# Side-chain requirements of a minibinder against a bacterial alpha/beta hydrolase

A surface that mixes aromatic and aliphatic side chains with charged ones poses a chemical problem: a binder must bury nonpolar area without leaving polar groups cut off from both water and partners. The target here, a bacterial alpha/beta hydrolase, presents such a site, built mostly from helices. The binder is a 64-residue minibinder. All complexes described are computed models, and all binding outcomes are predictions drawn from them, not measurements.

Target sequence: MNENSIQGFVKSKEWNLQYIIEGQGPDVFVIGSALYYDRTFSKEIRKHCRMIFVDHRGYAGGSSSTKKEDFSLDIILEDMELVRNELGLGKIILVGHSGHGYMALEYAKKYPQNVSHLILMCLTPDLSKKSHELIQSHFQETASEDRKKYFEKRMSKLTEAIAKDPKNAFRIFNIFSGAKSWFDFKYDSDKLWEGIEVNTAMFDHVWGEVFRDIDIKIDLEKIKIPVYLALGRYDYLMPPAYLWDPILPLFADLKIQFFEKSGHTPQLEEPEEFDSAVLSWLKEKKAL

Starting binder: MIDGKAIFILVVKLNKLNPEKNFSDEEISELADILISFIRIFFGPVDDVNREEAYKYLDEELAK

In silico complex, binder last:
Amino acid sequence: MNENSIQGFVKSKEWNLQYIIEGQGPDVFVIGSALYYDRTFSKEIRKHCRMIFVDHRGYAGGSSSTKKEDFSLDIILEDMELVRNELGLGKIILVGHSGHGYMALEYAKKYPQNVSHLILMCLTPDLSKKSHELIQSHFQETASEDRKKYFEKRMSKLTEAIAKDPKNAFRIFNIFSGAKSWFDFKYDSDKLWEGIEVNTAMFDHVWGEVFRDIDIKIDLEKIKIPVYLALGRYDYLMPPAYLWDPILPLFADLKIQFFEKSGHTPQLEEPEEFDSAVLSWLKEKKAL
Amino acid sequence: MIDGKAIFILVVKLNKLNPEKNFSDEEISELADILISFIRIFFGPVDDVNREEAYKYLDEELAK
């Protein structure tokens, strides 16, 4: 956390939704973990955008609820709207990375008047069982032998590592599975997770059930704003990008960009290339 | 489909082979659930686990 940032909480029932604000320019709302995404976006982009990193209930303190009804997609979208209103924001540039991309996309469908531009990062149109099978075959068939060997070595020690520190299981899982996440497959992501607590029941329900069954084509015609889709070439957490091919024409205004030396987190892995590409697109689409 | 029974059995075996931790059956079950949840989140659907059958299978194998 740098000294020039503003941070606080928006209370939704029992949950304290953390936010972190830094920079100057148009308002860019990043849904996910305020701490995690504050650590992955560059300082340079904050010279051109006012970045607003916002928790959802899966990362928020204040409650340990395991009830599925506390984590419905509609509740997540209502929390995002609550934060937008509490912070006095107008139209936002909305960013969703990975599974948070579904939150961003569905928010833009529900509140189209509140979103000027949509940035989706490292997202698949389909996270069904069949897509997960494609994730596995894609990794086995296309990843380097060294990456696959390193992945297997780390995963063979995963159970023991979690058993020694079960409170940090989510953090440990992300660190040990890193060969599917990073262009530099040995990158140690431990510091990205520092101080982050996770509600496993929320993630299990939302990622494991809600996103498994999501059909992003429903109400997609409501998305009339510019959309930027950023994908990492070495992102082995996602199925092959060709799953997007039949979906791309359904967007009114879509640009897709691959980051050739990135995995799951191009804003961190190729910050200069990511910032340049995104800022150029924002200028082209009259956000800057 | 990822084999949830195999994951559960692996967790039980690791506990029995590690004399320093002395986890209860409930703690072992929670660890297995955590692992199954994260595999579901990151790697895809996992078969339902019948824990009573998994323990019975493991006990029978260890009795041979």
């Amino acid at each position: 956390m740098n000294e020039n940032s503003i941070q606080g909480f928006v209370k939704s029932k029992e949950w304290n939704l953390q936010y972190i604000i830094e920079g100057q320019g148009p308002d860019v709302f990043v849904i996910g973990s305020a701490l995690y995404y504050d650590r992955t976006f560059s300082k340079e982009i904050r010279k051109h955008c006012r970045m607003i990193f916002v928790d959802h209930r899966g990362y928020a303190g204040g409650s340990s609820s395991t009830k599925k009804e506390d984590f419905s997609l509609d509740i997540i979208l209502e929390d995002m709207e609550l934060v937008r209103n509490e912070l006095g924001l107008g139209k936002i540039i909305l960013v969703g990375h990975s599974g948070h991309g579904y939150m961003a996309l569905e928010y833009a469908k529900k509140y189209p008047q509140n979103v000027s531009h949509l940035i989706l990062m490292c997202l698949t149109p389909d996270l069904s069982k069949k897509s997960h099978e494609l994730i596995q075959s894609h990794f086995q068939e296309t990843a380097s032998e060294d990456r696959k060997k390193y992945f297997e070595k780390r995963m063979s020690k995963l159970t023991e590592a979690i058993a020694k520190d079960p409170k940090n299981a989510f953090r440990i899982f992300n660190i040990f599975s890193g060969a599917k996440s990073w262009f530099d497959f040995k990158y140690d992501s431990d510091k990205l997770w520092e101080g982050i607590e996770v509600n496993t029941a929320m993630f299990d329900h939302v990622w494991g059930e809600v996103f498994r069954d999501i059909d992003i084509k429903i109400d997609l015609e409501k998305i009339k704003i510019p959309v930027y889709l950023a994908l990492g070439r070495y992102d082995y957490l996602m199925p092959p990008a060709y799953l997007w091919d039949p979906i791309l024409p359904l967007f009114a205004d879509l640009k897709i960009q691959f980051f050739e030396k990135s995995g799951h987190t191009p804003q961190l892995e190729e910050p200069e290339e990511f910032d340049s590409a995104v800022l150029s697109w924002l200028k082209e689409k009259k956000a800057l | 489909m990822i084999d949830g029974k195999a994951i559960f059995i692996l967790v039980v075996k690791l506990n029995k082979l590690n004399p320093e931790k002395n986890f209860s059956d409930e703690e072992i079950s929670e660890l297995a659930d955590i692992l199954i949840s994260f595999i579901r989140i990151f790697f895809g659907p996992v078969d339902d686990v019948n824990r009573e059958e998994a323990y019975k299978y493991l006990d029978e194998e260890l009795a041979k």

Each variant is made from, and compared with, the best design so far, called the template. The first template is the starting binder, which has no reliable modeled pose on the target.

(1) L10F+L35A+F38R changes binder L10 in helix 1 and L35 and F38 in helix 2, none of which has assignable contacts. The net effect is to reduce predicted binding. This variant cannot be placed reliably either, and the loss cannot be traced to any single mutation. The starting binder remains the template.

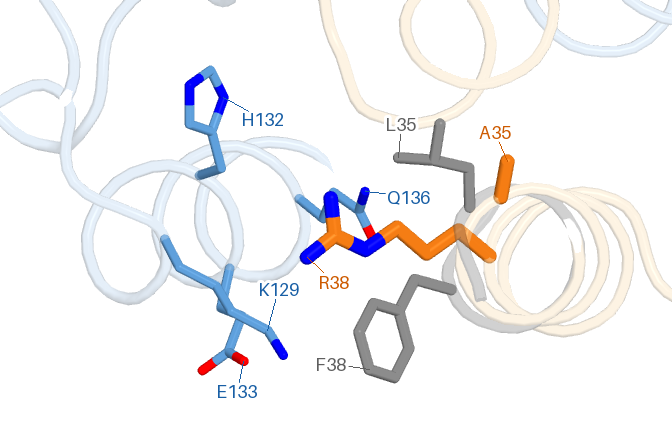
F38R and L35A are shown with the old binder laid onto the new pose, old side chains in gray, new ones in orange, and target K129, H132, E133 and Q136 in blue. These views use one predicted model apiece and draw its polar contacts as dashes; the text counts only contacts that most of the models share.

(2) F38L replaces a helix 2 phenylalanine, whose contacts are undefined, with a smaller aliphatic residue. Predicted affinity increases relative to the template. The binder now adopts a defined pose, with L38 against target A169, F170 and F173. Leucine probably fits this hydrophobic patch more easily than a bulky, rigid ring. F38L is carried forward.

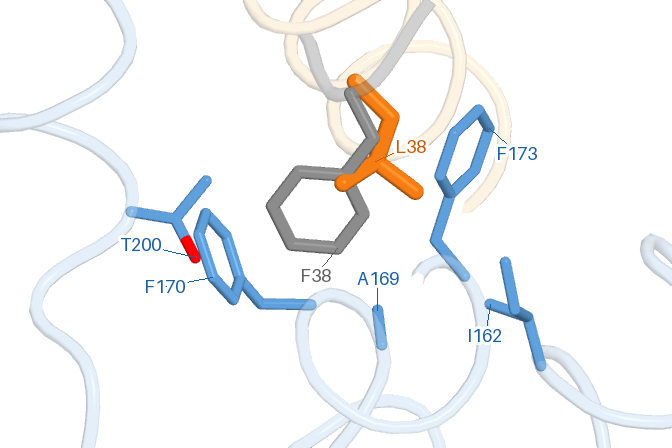
F38L is shown with target I162, A169, F170, F173 and T200.

(3) L38A trims the leucine that rests on target A169, F170 and F173 to a methyl group. Introducing it sharply lowers predicted affinity, and the pose again becomes uncertain. Alanine is presumably too short to fill the patch, so position 38 appears to need intermediate bulk. L38 is retained.

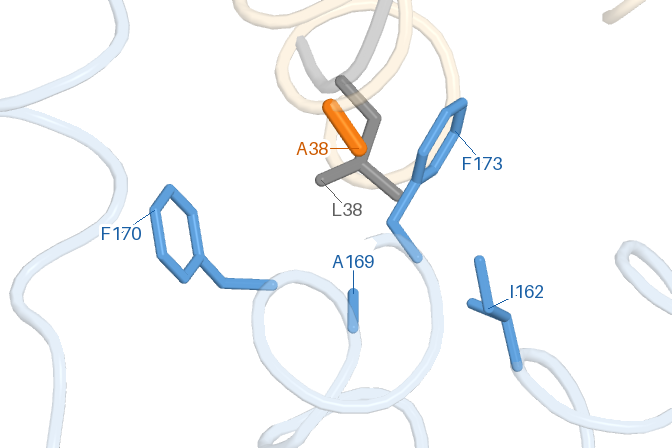
L38A is shown with target I162, A169, F170 and F173.

(4) D47E lengthens an acidic binder loop residue that only grazes target K129. The mutation leaves predicted binding essentially as it was. E47 finds no lasting partner on the target, which suggests a peripheral position where extra reach adds little. The template keeps D47.

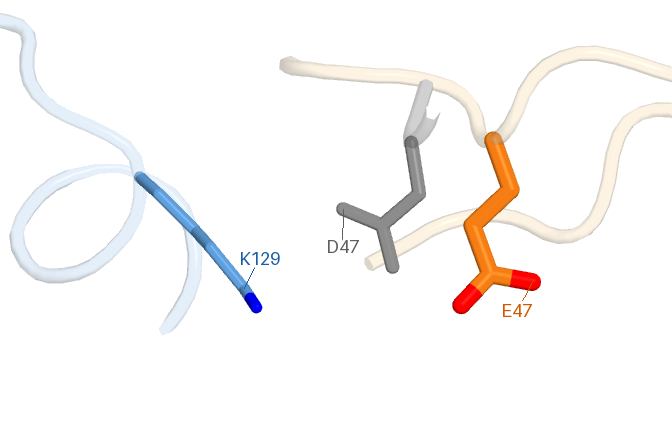
D47E is shown with target K129.

(5) F42M substitutes a flexible thioether chain for a helix 2 ring that contacts target F170, F173 and N174. Modeled affinity decreases relative to the template. M42 still meets F173 and reaches target L237, but leaves F170 and N174. The cost of ordering a long, flexible side chain may contribute to the loss. F42 stays.

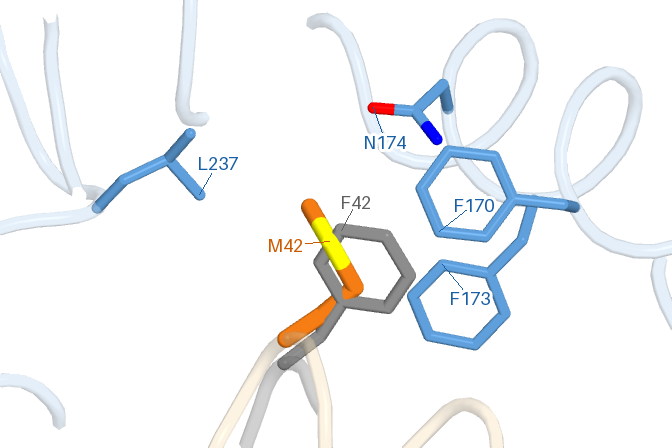
F42M is shown with target F170, F173, N174 and L237.

(6) F42R puts a positive charge in place of the same ring, beside target F170, F173 and N174. Introducing it lowers predicted affinity. R42 lies against target F173 and L237 and hydrogen-bonds to N174, while binder I41 loses its contact with target F170. The hydrogen bond probably fails to repay the cost of confining a long, charged chain among nonpolar groups. The template is unchanged.

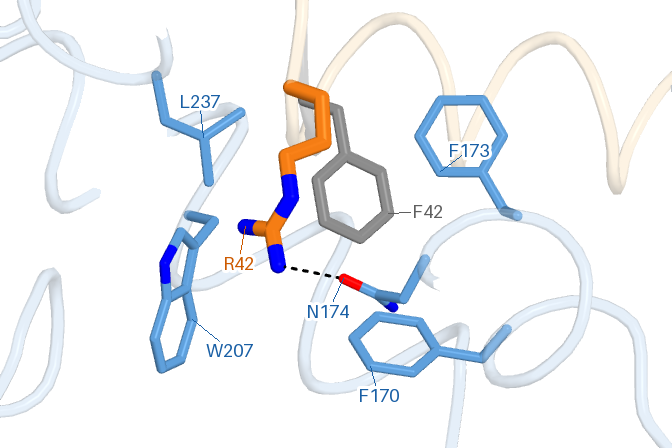
F42R is shown with target F170, F173, N174, W207 and L237.

(7) I39Y enlarges a helix 2 residue that has no persistent contact with the target. Its effect is to boost predicted binding. Y39 settles against target M155, L158 and F173. The longer aromatic side chain likely covers nonpolar surface that isoleucine cannot reach, extending the patch engaged by binder L38. I39Y joins the template.

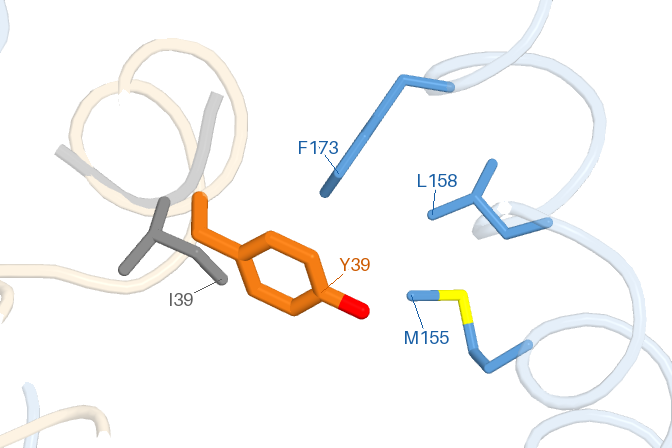
I39Y is shown with target M155, L158 and F173.

(8) R40V removes the helix 2 arginine that forms a salt bridge with target D204. Predicted affinity falls far below that of the template. V40 only brushes target D204 and G208. Elsewhere, binder G44 gains a backbone hydrogen bond to target H132, and binder P45 meets target H132 and R212. These gains apparently cannot replace the ion pair, which a short, nonpolar valine cannot form. R40 is retained.

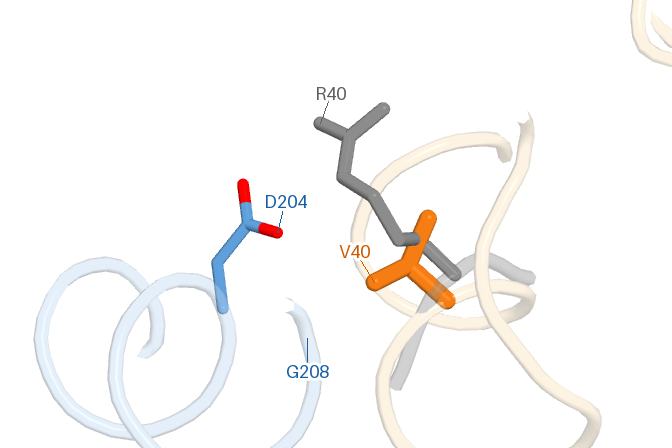
R40V is shown with target D204 and G208.

(9) F43H alters a helix 2 residue that contacts target F151, M155 and F173 and makes a backbone hydrogen bond to target H132. Introducing histidine lowers computed affinity. H43 keeps only the F173 contact, and the hydrogen bond disappears. The smaller, more polar ring probably suits this nonpolar cluster less well and may let the backbone shift. F43 stays.

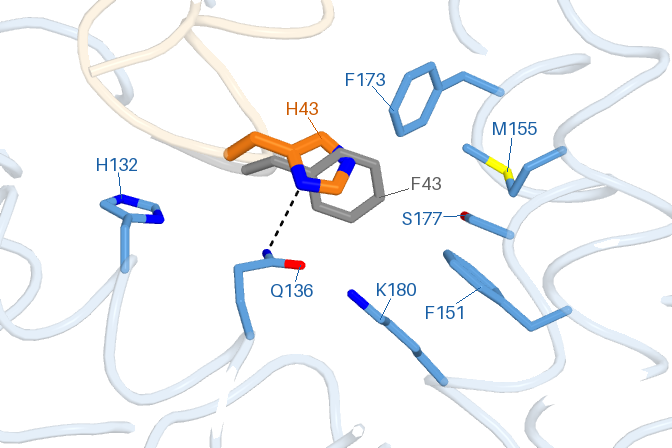
F43H is shown with target H132, Q136, F151, M155, F173, S177 and K180.

(10) K21F replaces a binder loop lysine that lies in marginal contact with target K164. The mutation strengthens predicted binding. F21 rests against target A163 and K164. It may help both by removing a positive charge near another and by covering the alanine and the aliphatic part of the target lysine. K21F is carried forward.

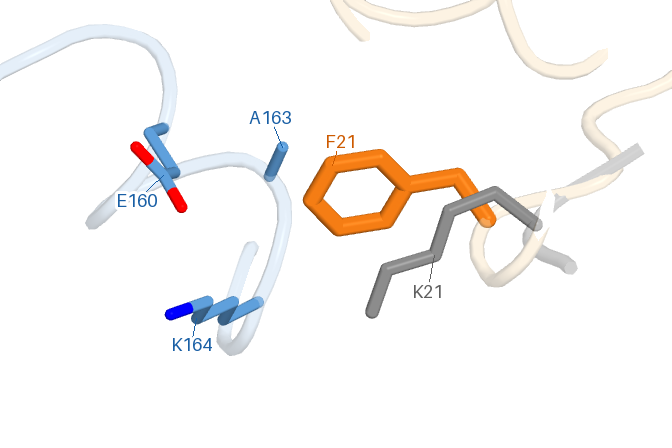
K21F is shown with target E160, A163 and K164.

(11) I34L moves the branch point of a helix 2 side chain that skims target I162, P166 and A169. Predicted affinity roughly matches that of the template. L34 sits more closely on P166 and A169 but no longer reaches I162, so the two isomers seem to offer comparable hydrophobic cover. The template keeps I34.

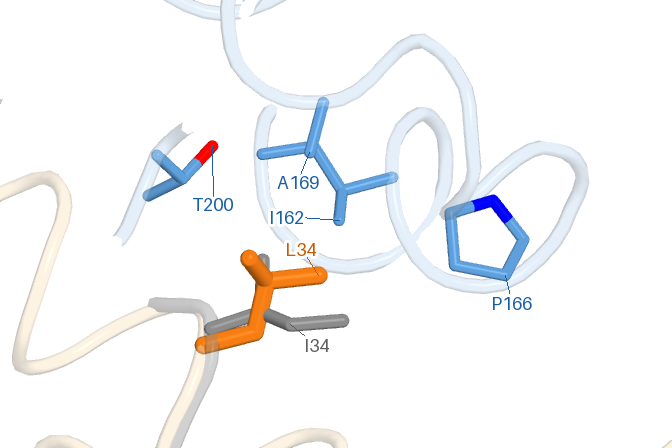
I34L is shown with target I162, P166, A169 and T200.

(12) L35V shortens a helix 2 residue that lies against target T159 and I162. Introducing it keeps modeled affinity about the same. V35 holds I162 and gives up T159, suggesting that a smaller aliphatic group is sufficient here. L35 remains in the template.

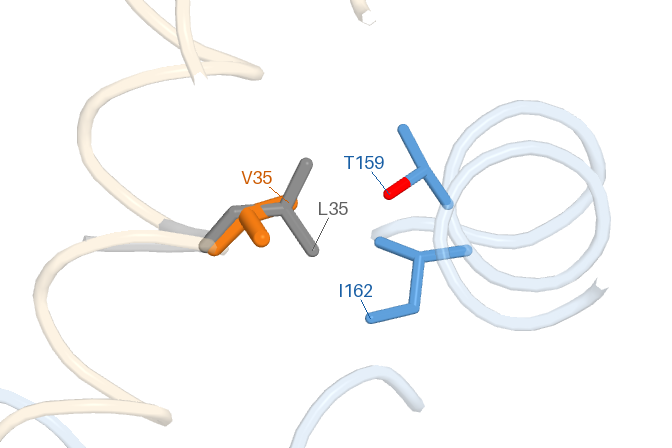
L35V is shown with target T159 and I162.

(13) I41T places a smaller, hydroxyl-bearing residue at a helix 2 position that contacts target F170, F203, D204 and W207. The mutation leaves predicted binding much as it was. T41 retains only F203 and W207, and binder L10 loses its contact with target T159. The contacts do not explain why these losses cost so little. I41 is retained.

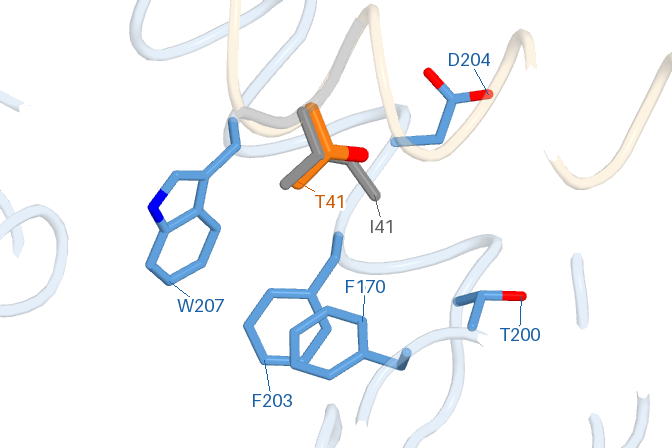
I41T is shown with target F170, T200, F203, D204 and W207.

(14) K5D+L10E+D47S adds acidic residues to helix 1 and removes one from a loop. In the template, binder L10 touches target T159, whereas K5 and D47 have no stable target partner. Predicted affinity increases relative to the template. E10 still touches T159, and D5 and S47 remain without partners, so the contacts do not account for the gain. The binder's more negative net charge may play a part, but no individual mutation can be credited. All three are carried forward.

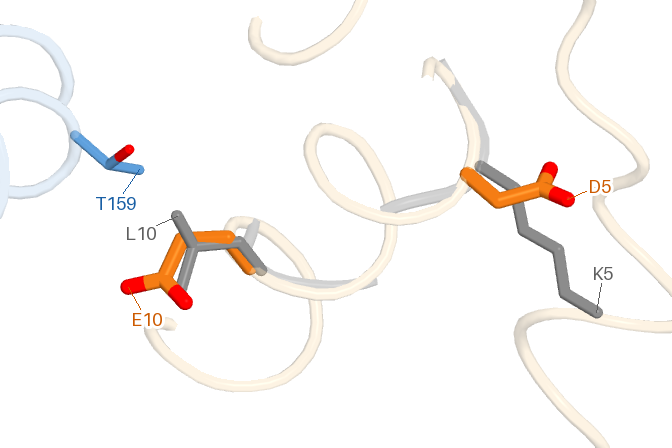
L10E and K5D are shown with target T159.

(15) F42V puts a short, branched side chain in place of the helix 2 ring that contacts target F170, F173 and N174. Introducing it keeps predicted affinity about level, although V42 touches only F173. An aromatic ring therefore seems dispensable. The losses with methionine and arginine may reflect their length and flexibility more than the missing ring, though those variants come from an earlier template. F42 stays.

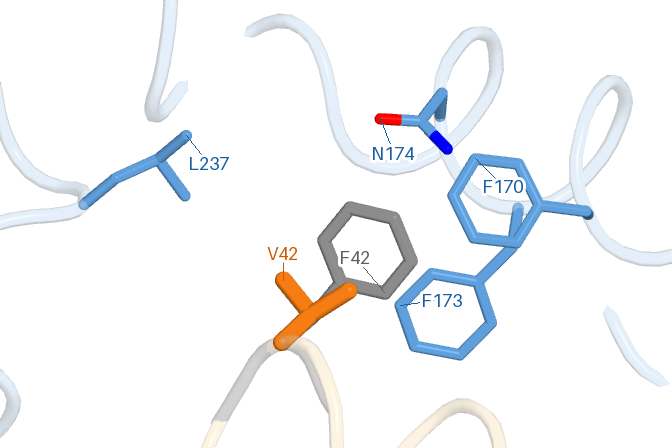
F42V is shown with target F170, F173, N174 and L237.

The best design overall is variant 14, which carries K5D+L10E+K21F+F38L+I39Y+D47S relative to the start. It is predicted to bind far better than the starting binder, and its interface is modeled with confidence.

Final binder: MIDGDAIFIEVVKLNKLNPEFNFSDEEISELADILISLYRIFFGPVSDVNREEAYKYLDEELAK

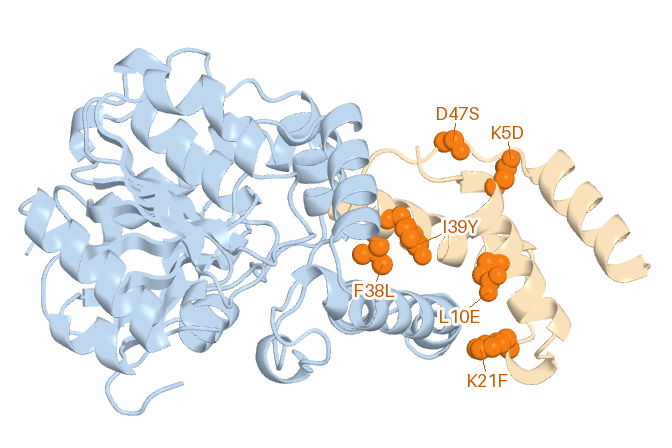
The whole final complex is shown with the target in pale blue, the binder in pale orange, and side chains that differ from the start as orange spheres.

The predictions favor a binder whose helix 2 covers the hydrophobic surface around target F173 while pairing a positive charge with target D204. Binder position 38 does best with a medium-sized aliphatic residue, leucine, against target A169, F170 and F173. Position 39 favors a tyrosine that reaches target M155 and L158, position 43 a phenylalanine against target F151 and F173, and position 40 an arginine for the salt bridge. Outside this helix, phenylalanine at binder position 21 is preferred to lysine beside target A163 and K164. Binder D5, E10 and S47 are supported only as a set.

Binder positions 34, 35, 41 and 42 also line the interface but allow some latitude, individually accepting leucine, valine, threonine and valine, respectively. The changes to avoid, according to the predictions, are alanine or phenylalanine at 38, loss of the salt-bridging arginine at 40, long flexible chains such as methionine or arginine at 42, and a polar histidine ring at 43.